# Fitting a nanobody to a HEPN domain

The binder covers a mostly helical face of a bacterial HEPN domain-containing protein, where aromatic and aliphatic side chains lie among lysines and arginines. All structures and outcomes here come from computation, not from measurement.

Target sequence: MTKIDVIKRWKESGRKNFDVARDMMKLGHYDWALFMGQLALEKLLKGLVVKRTGKLPPPVHNLVQLAKAARLSFDTNKTANLTTITRFHIVARYDDVKYEFYKEATESYAEKWVKIIEEYFVWIQKLY

Starting nanobody: EVQLVESGGGLVQAGGSLRLSCVASGITISGTAMAWYRQPPGNERDWVATIYYSITIYADSVKGRFTVSRDNAKNTLYLQMNSLEPEDTATYYCWDVEHDIWGQGTLVTVSS

The predicted pose of the binder on its target:
């Protein structure tokens, strides 16, 4: 698989996750929508790491770390939001933290964060 | 390389049951997000069910009739399909959501 093919695969896979996030919002599966939204940004950032550095992306879910690995410039507001979105993957994996996440993933909470995820998806896409 | 292989499809009469299997090789699927999708003849692919960690969710059209599960020892995802209807006729695909790997599909035909 070429470098161009690897980058394309990350981008397309991230788009698939984002499309599912939007579908799950419509179906009322808010925790799944947030999980899929995190994956969408994670994959888009991993593709951008390959594009900008020619190196394999770090095998992590931490979006701040990935954005830094992709050599992005971003402010403290973006840092805080990427930190929060990172938790949507992490909390779903751990039972103790998952219970609190399940309570937090209300319709209004998910609408807010899926909107922010969409804004960031567009922002990162434009950097390709 | 990760590979997913579905099996267990076939012809069944309405009201019957089938159990689909999705065997993963090259990766461990325990604790990962996995989904079942289906593509009815001549139609777009529809979401059926998802399992991630301890959570399972289902499309309204299959809720109460279908059960997704996995066996970590066999590295296998299952879809138990009960009370099958002609509308369930489709090619069923498993999807490793995190690695973006799809299986080849297994055909289920439900006759009236």
């Amino acid at each position: 698989m070429t470098k161009i093919d690897v980058i394309k695969r990350w981008k397309e896979s991230g788009r698939k996750n984002f499309d599912v996030a939007r579908d799950m919002m419509k179906l009322g599966h808010y925790d799944w929508a947030l999980f899929m939204g995190q994956l969408a940004l994670e994959k888009l950032l991993k593709g951008l790491v390959v594009k900008r550095t020619g190196k394999l992306p770090p095998p992590v879910h931490n979006l701040v770390q990935l954005a830094k690995a992709a050599r992005l410039s971003f402010d403290t507001n973006k840092t805080a939001n990427l930190t929060t979105i990172t938790r949507f993957h992490i909390v779903a994996r751990y039972d103790d933290v998952k219970y609190e996440f399940y309570k937090e993933a209300t319709e209004s909470y998910a609408e807010k964060w899926v909107k922010i995820i969409e804004e960031y998806f567009v922002w990162i896409q434009k950097l390709y | 390389e990760v590979q997913l292989v579905e099996s267990g499809g076939g012809l069944v009469q309405a009201g019957g049951s089938l159990r689909l299997s999705c065997v993963a090789s090259g990766i461990t699927i325990s604790g990962t997000a996995m989904a079942w999708y289906r593509q009815p003849p001549g139609n777009e692919r529809d979401w059926v069910a998802t399992i991630y960690y301890s959570i399972t969710i289902y499309a309204d059209s299959v809720k109460g009739r279908f059960t997704v599960s996995r066996d970590n020892a066999k590295n296998t995802l299952y879809l138990q399909m009960n009370s099958l209807e002609p509308e369930d006729t489709a090619t069923y695909y498993c999807w490793d959501v995190e690695h973006d790997i799809w299986g080849q599909g297994t055909l289920v035909t439900v006759s009236s």

Numbering runs sequentially along each chain, without an antibody scheme. The nanobody's CDR1 and CDR2 begin against target W32 and F35, its framework meets target M24, L27 and H29, and its CDR3 reaches target S13, K16, M36 and K43. Every substitution is in the binder, and each trial builds on the running best, initially the starting nanobody.

## Trial 1

Y53G removes a CDR2 ring resting on target F35, A92 and R93, while H99S replaces a CDR3 histidine that grazes target R9. The predicted effect is positive, and both carry forward.

G53 only brushes target D95 and K98, but the S99 backbone hydrogen-bonds to R9. Binder E98 gains contact with target L39 and a hydrogen bond to H89, while binder W95 leaves target M36. The loops may settle better, though neither substitution can be credited alone.

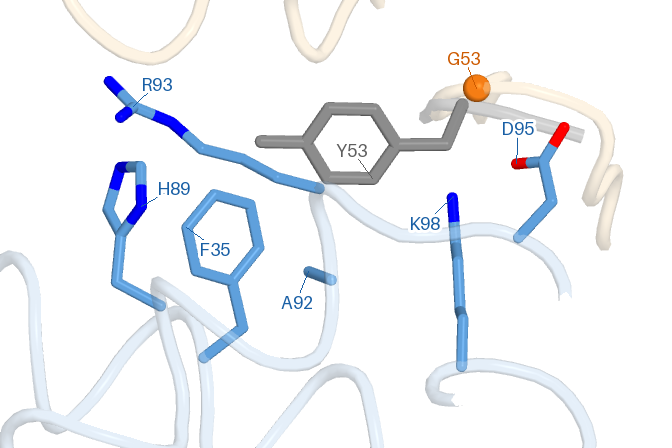
Y53G near target F35, A92 and R93, with the old side chain gray, the new one orange and target residues blue. The close-ups each come from a single predicted structure, whose polar contacts are dashed; the text follows the consensus of the predictions, so the two can differ.

## Trial 2

I51W, Y52D, I55E and E98V come together. Binder I51 has no steady contact, Y52 lies against target W32 and K98, and I55 touches K98. Binder E98 meets target L39, K43 and H89.

The result is a large predicted loss, with no reliable pose. Replacing nonpolar CDR2 surface with acids may cost more than the nearby lysine repays.

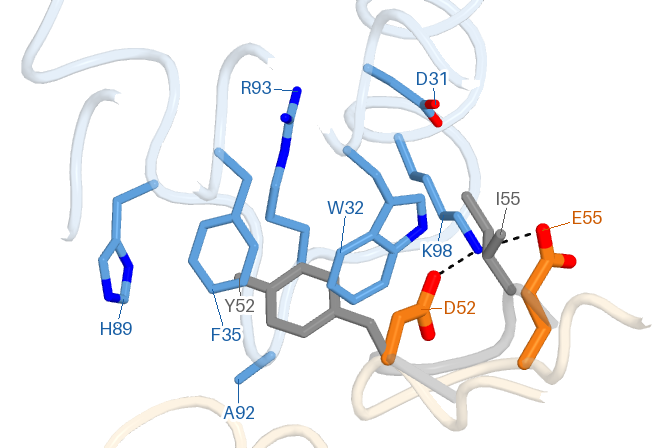
Y52D and I55E beside target W32, F35 and K98.

## Trial 3

A33L and Y52K alter residues touching target W32. S54I replaces a serine hydrogen-bonded to target D95, and D100S an aspartate that bonds to target S13 and forms a salt bridge with K16.

Predicted affinity is far lower, and the binder's placement is uncertain. Giving up those polar partnerships is a plausible contributor.

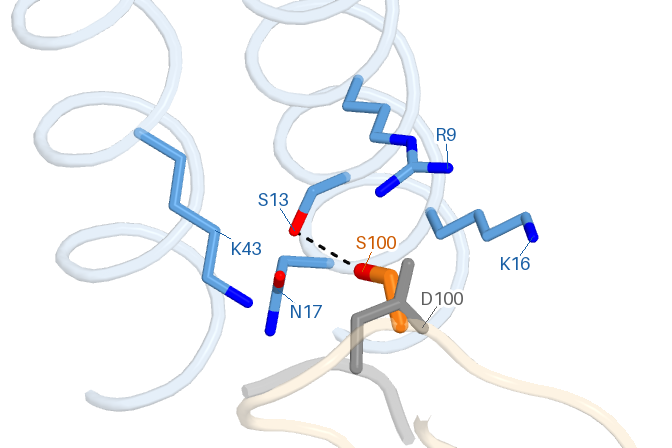
D100S with target R9, S13 and K16.

## Trial 4

I55S shortens the side chain against target K98. V97L lengthens one that touches target M36 and whose backbone bonds to K43.

This pair is predicted to impair binding severely. No dependable pose emerges to show why such modest changes cost so much.

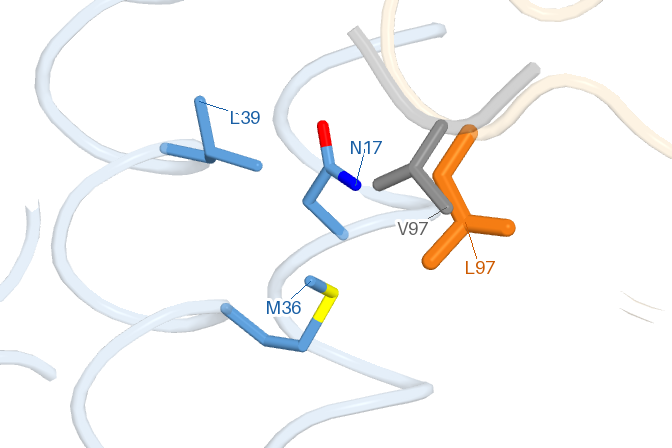
V97L near target N17, M36 and L39.

## Trial 5

A33F puts a ring where a CDR1 methyl group meets target W32 and F35. S99Y adds another where the binder backbone bonds to target R9.

The variant is far inferior by the score, and its position is unresolved. Crowding at position 33 is a reasonable, untested explanation.

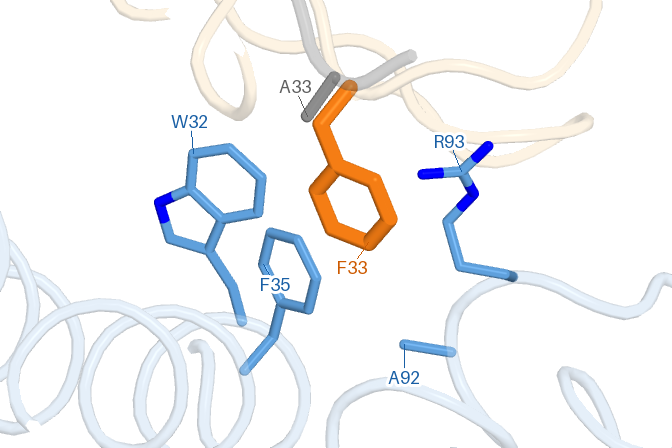
A33F facing target W32 and F35.

## Trial 6

Y52F removes the hydroxyl from the tyrosine touching target W32 and K98, whose backbone also bonds to K98. I101D changes a CDR3 residue that skims target R9.

The predicted effect is strongly negative. Binder D101 forms a salt bridge with R9, but F52 now meets target W32, I90 and V91 and loses K98. The new charge pair apparently cannot offset a rearranged CDR2.

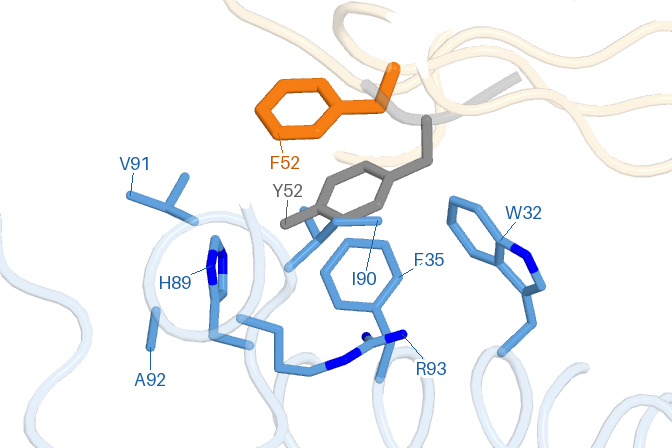
Y52F among target W32, I90 and V91.

## Trial 7

A33V enlarges the alanine against target W32 and F35, and Y52K replaces the ring between target W32 and K98.

A large predicted loss follows, without a trustworthy pose. Valine may crowd the aromatics, or lysine may be repelled by target R93 and K98.

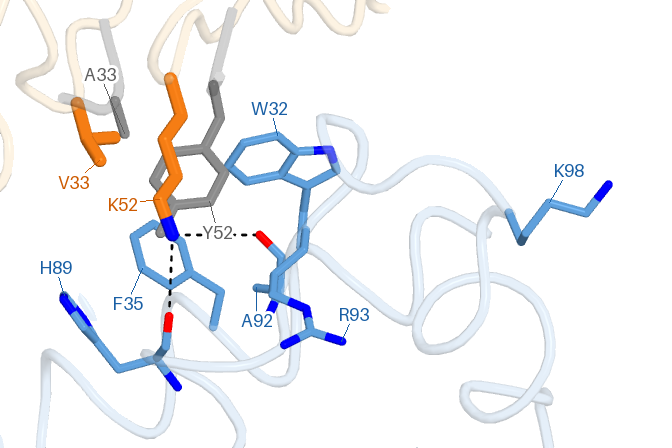
Y52K and A33V near target W32, F35, R93 and K98.

## Trial 8

Y52F and I55S change CDR2 residues touching target K98. V97I alters the contact with target M36, and S99D the residue bonded to target R9.

Predicted affinity falls sharply. Binder F52 lies on target W32, F35, A92 and R93 and keeps its backbone bond to K98, which S55 also hydrogen-bonds. I97 and D99 preserve their predecessors' contacts, and the binder's G31 backbone reaches R93. Binder A33 loses target W32 and binder E98 loses H89, but these shifts hardly explain so large a drop.

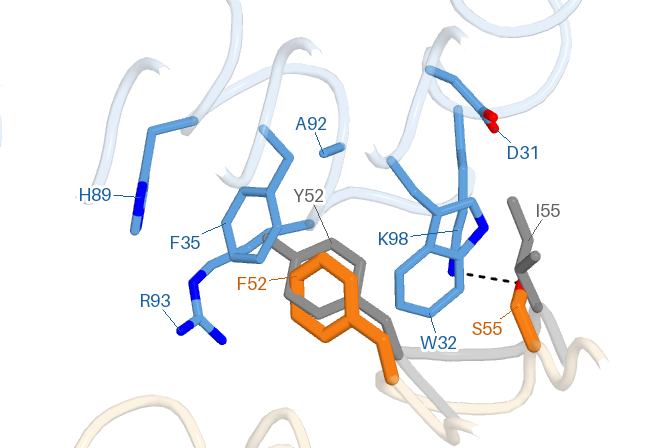
Y52F and I55S with target W32, F35, R93 and K98.

## Trial 9

T32D changes a CDR1 residue without steady contacts. G53R and I55S alter positions near target K98, and S99H restores histidine beside target R9.

By the score this variant is much inferior, and it has no convincing placement. Arginine may be too bulky and too positive beside target R93 and K98.

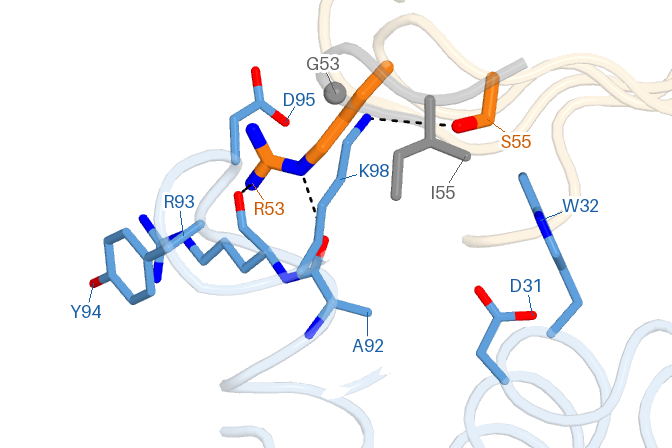
G53R and I55S near target R93, D95 and K98.

## Trial 10

Y52R and I57V change CDR2 residues resting on target W32. E98D shortens the acid bonded to target H89, and D100H replaces the one paired with target K16.

The combination is predicted to impair binding greatly and yields no reliable pose. Adding a positive charge while removing a negative one probably suits this basic surface poorly.

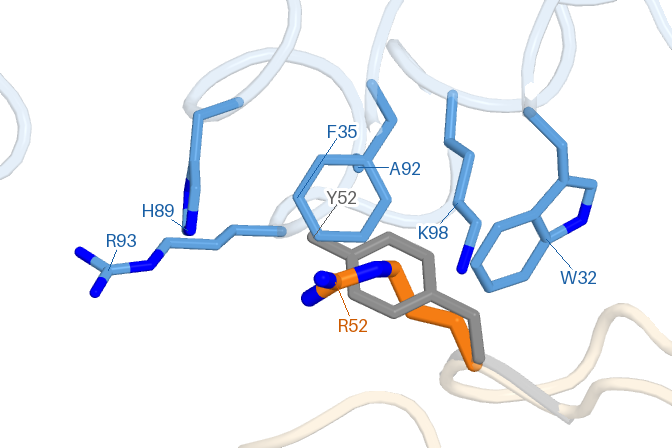
Y52R laid onto the earlier design's pose, beside target W32, R93 and K98.

## Trial 11

T32N swaps a binder residue with no lasting contact, and Y52F again changes the ring against target W32 and K98.

The predicted effect is negative. Binder N32 finds no steady partner, while F52 meets target W32, F35, A92 and R93 but loses K98. Binder E98 also releases target H89. Extra ring contacts seem insufficient compensation.

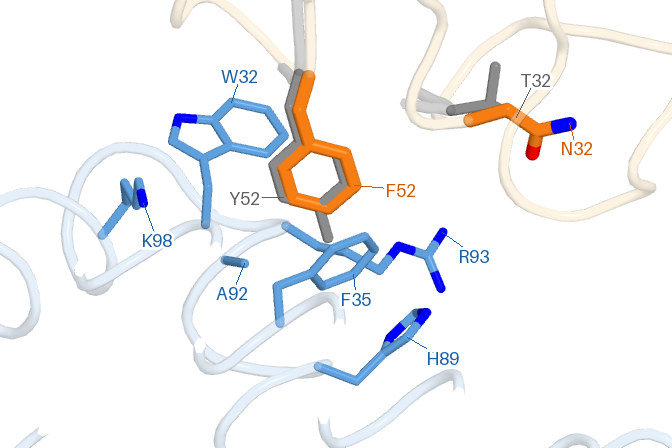
Y52F and T32N near target W32, F35 and R93.

## Trial 12

T50I makes the threonine against target W32 nonpolar, and I55L reshapes the side chain against target K98.

Predicted affinity is much lower. With the pose uncertain, the cause is unclear, though isoleucine may fit awkwardly against the tryptophan.

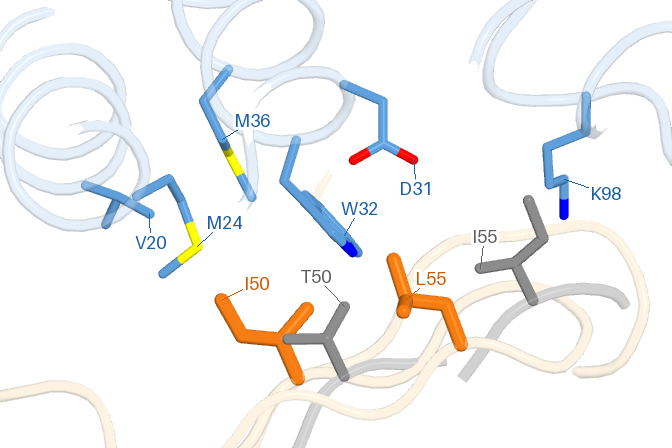
I55L and T50I near target M24, W32 and K98.

## Trial 13

Y52F, at the contact with target W32 and K98, is paired with S99F, at the backbone bond to target R9.

The outcome is a large predicted loss. Binder F99 keeps that bond, and binder G31 gains one to target R93. F52 meets target W32, F35, A92 and R93 but leaves K98, and binder E98 loses H89. Every F52 variant so far has lost, suggesting a poor fit, although none tests it alone.

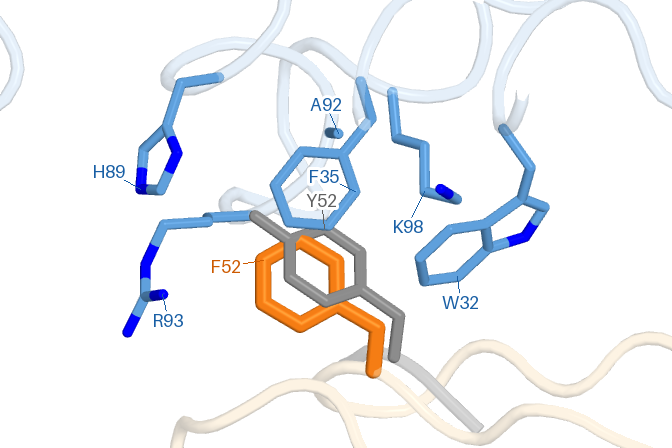
Y52F against target W32, F35, A92 and R93.

## Trial 14

I51G removes a side chain without steady contacts. Y52L and I55S shrink residues touching target K98, and V97L extends the one against target M36.

Together they are predicted to improve binding, and all four enter the running best. Binder L52 packs against target W32, F35 and R93 while keeping its backbone bond to K98. G51 and S55 touch only lightly. L97 retains target M36 and K43 and adds V20 and a backbone bond to N17. Binder G31 and I57 gain target R93 and M24, respectively, while binder A33, W47 and E98 lose W32, H29 and H89.

I55S and V97L fared badly in trial 4, so context matters: a slimmer, more flexible CDR2 may let both loops reseat.

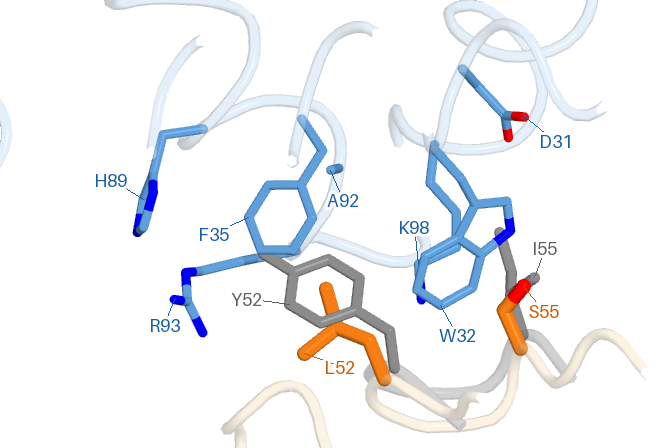
Y52L and I55S beside target W32, F35, R93 and K98.

## Trial 15

G31Q adds a side chain where the CDR1 backbone bonds to target R93, and T50L enlarges the residue against target W32.

Predicted binding is essentially unchanged, so neither is kept. Binder Q31 holds the same backbone bond. L50 keeps W32 and gains target M24 as binder I57 loses it, perhaps an even trade.

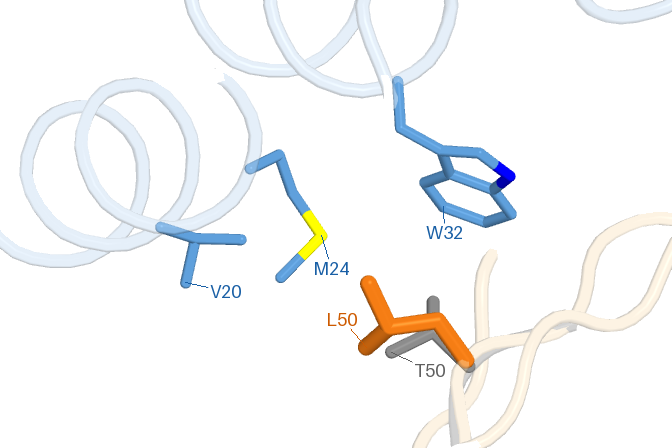
T50L near target V20, M24 and W32.

## Trial 16

T50S trims a methyl group beside target W32, and S99W places a large ring at the backbone bond to target R9.

The pair brings a predicted gain and is kept. Both positions retain their contacts. Binder A33 regains target W32 and S55 hydrogen-bonds to it, while binder I57 and L97 lose target M24 and V20. Serine may allow a closer fit around W32, but the substitutions are not separated, and W99 shows no new contact that would explain a benefit.

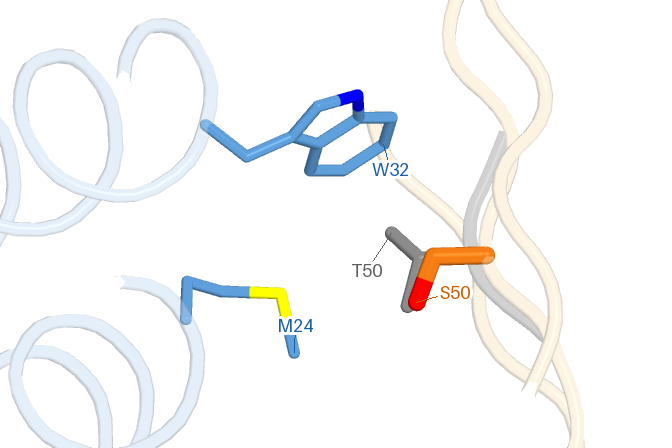
T50S beside target M24 and W32.

## What the predictions favor

The overall best comes from trial 16. It is far superior to the start by the score, has a confidently modelled interface, and carries T50S, I51G, Y52L, Y53G, I55S, V97L and H99W.

Final nanobody: EVQLVESGGGLVQAGGSLRLSCVASGITISGTAMAWYRQPPGNERDWVASGLGSSTIYADSVKGRFTVSRDNAKNTLYLQMNSLEPEDTATYYCWDLEWDIWGQGTLVTVSS

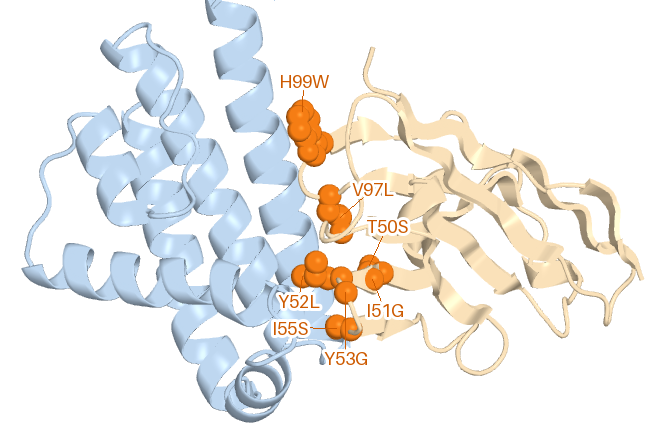
The whole final complex, with the target pale blue, the binder pale orange and side chains that differ from the start as orange spheres.

The predictions favor a compact surface around target W32 and F35: binder A33, S50, L52 and I57, with glycines at 51 and 53 and serines at 54 and 55 to hydrogen-bond with target D95 and W32. Binder W47, W95 and L97 supply nonpolar cover for target M24, V20 and M36, respectively.

Around that core, the models favor acids at binder 98 and 100, which form salt bridges with target R93 and K16. Backbone bonds join binder 31 to target R93, 52 to K98, 97 and 98 to K43, and 99 and 100 to R9. Position 99 keeps its bond with varied side chains, and tryptophan occupies it in the best design.

The predictions argue against enlarging binder A33, putting a charge or phenylalanine at 52, or removing the acids at 98 and 100. Each was tried only alongside other substitutions, so these cautions are inferences that may shift with the neighboring residues.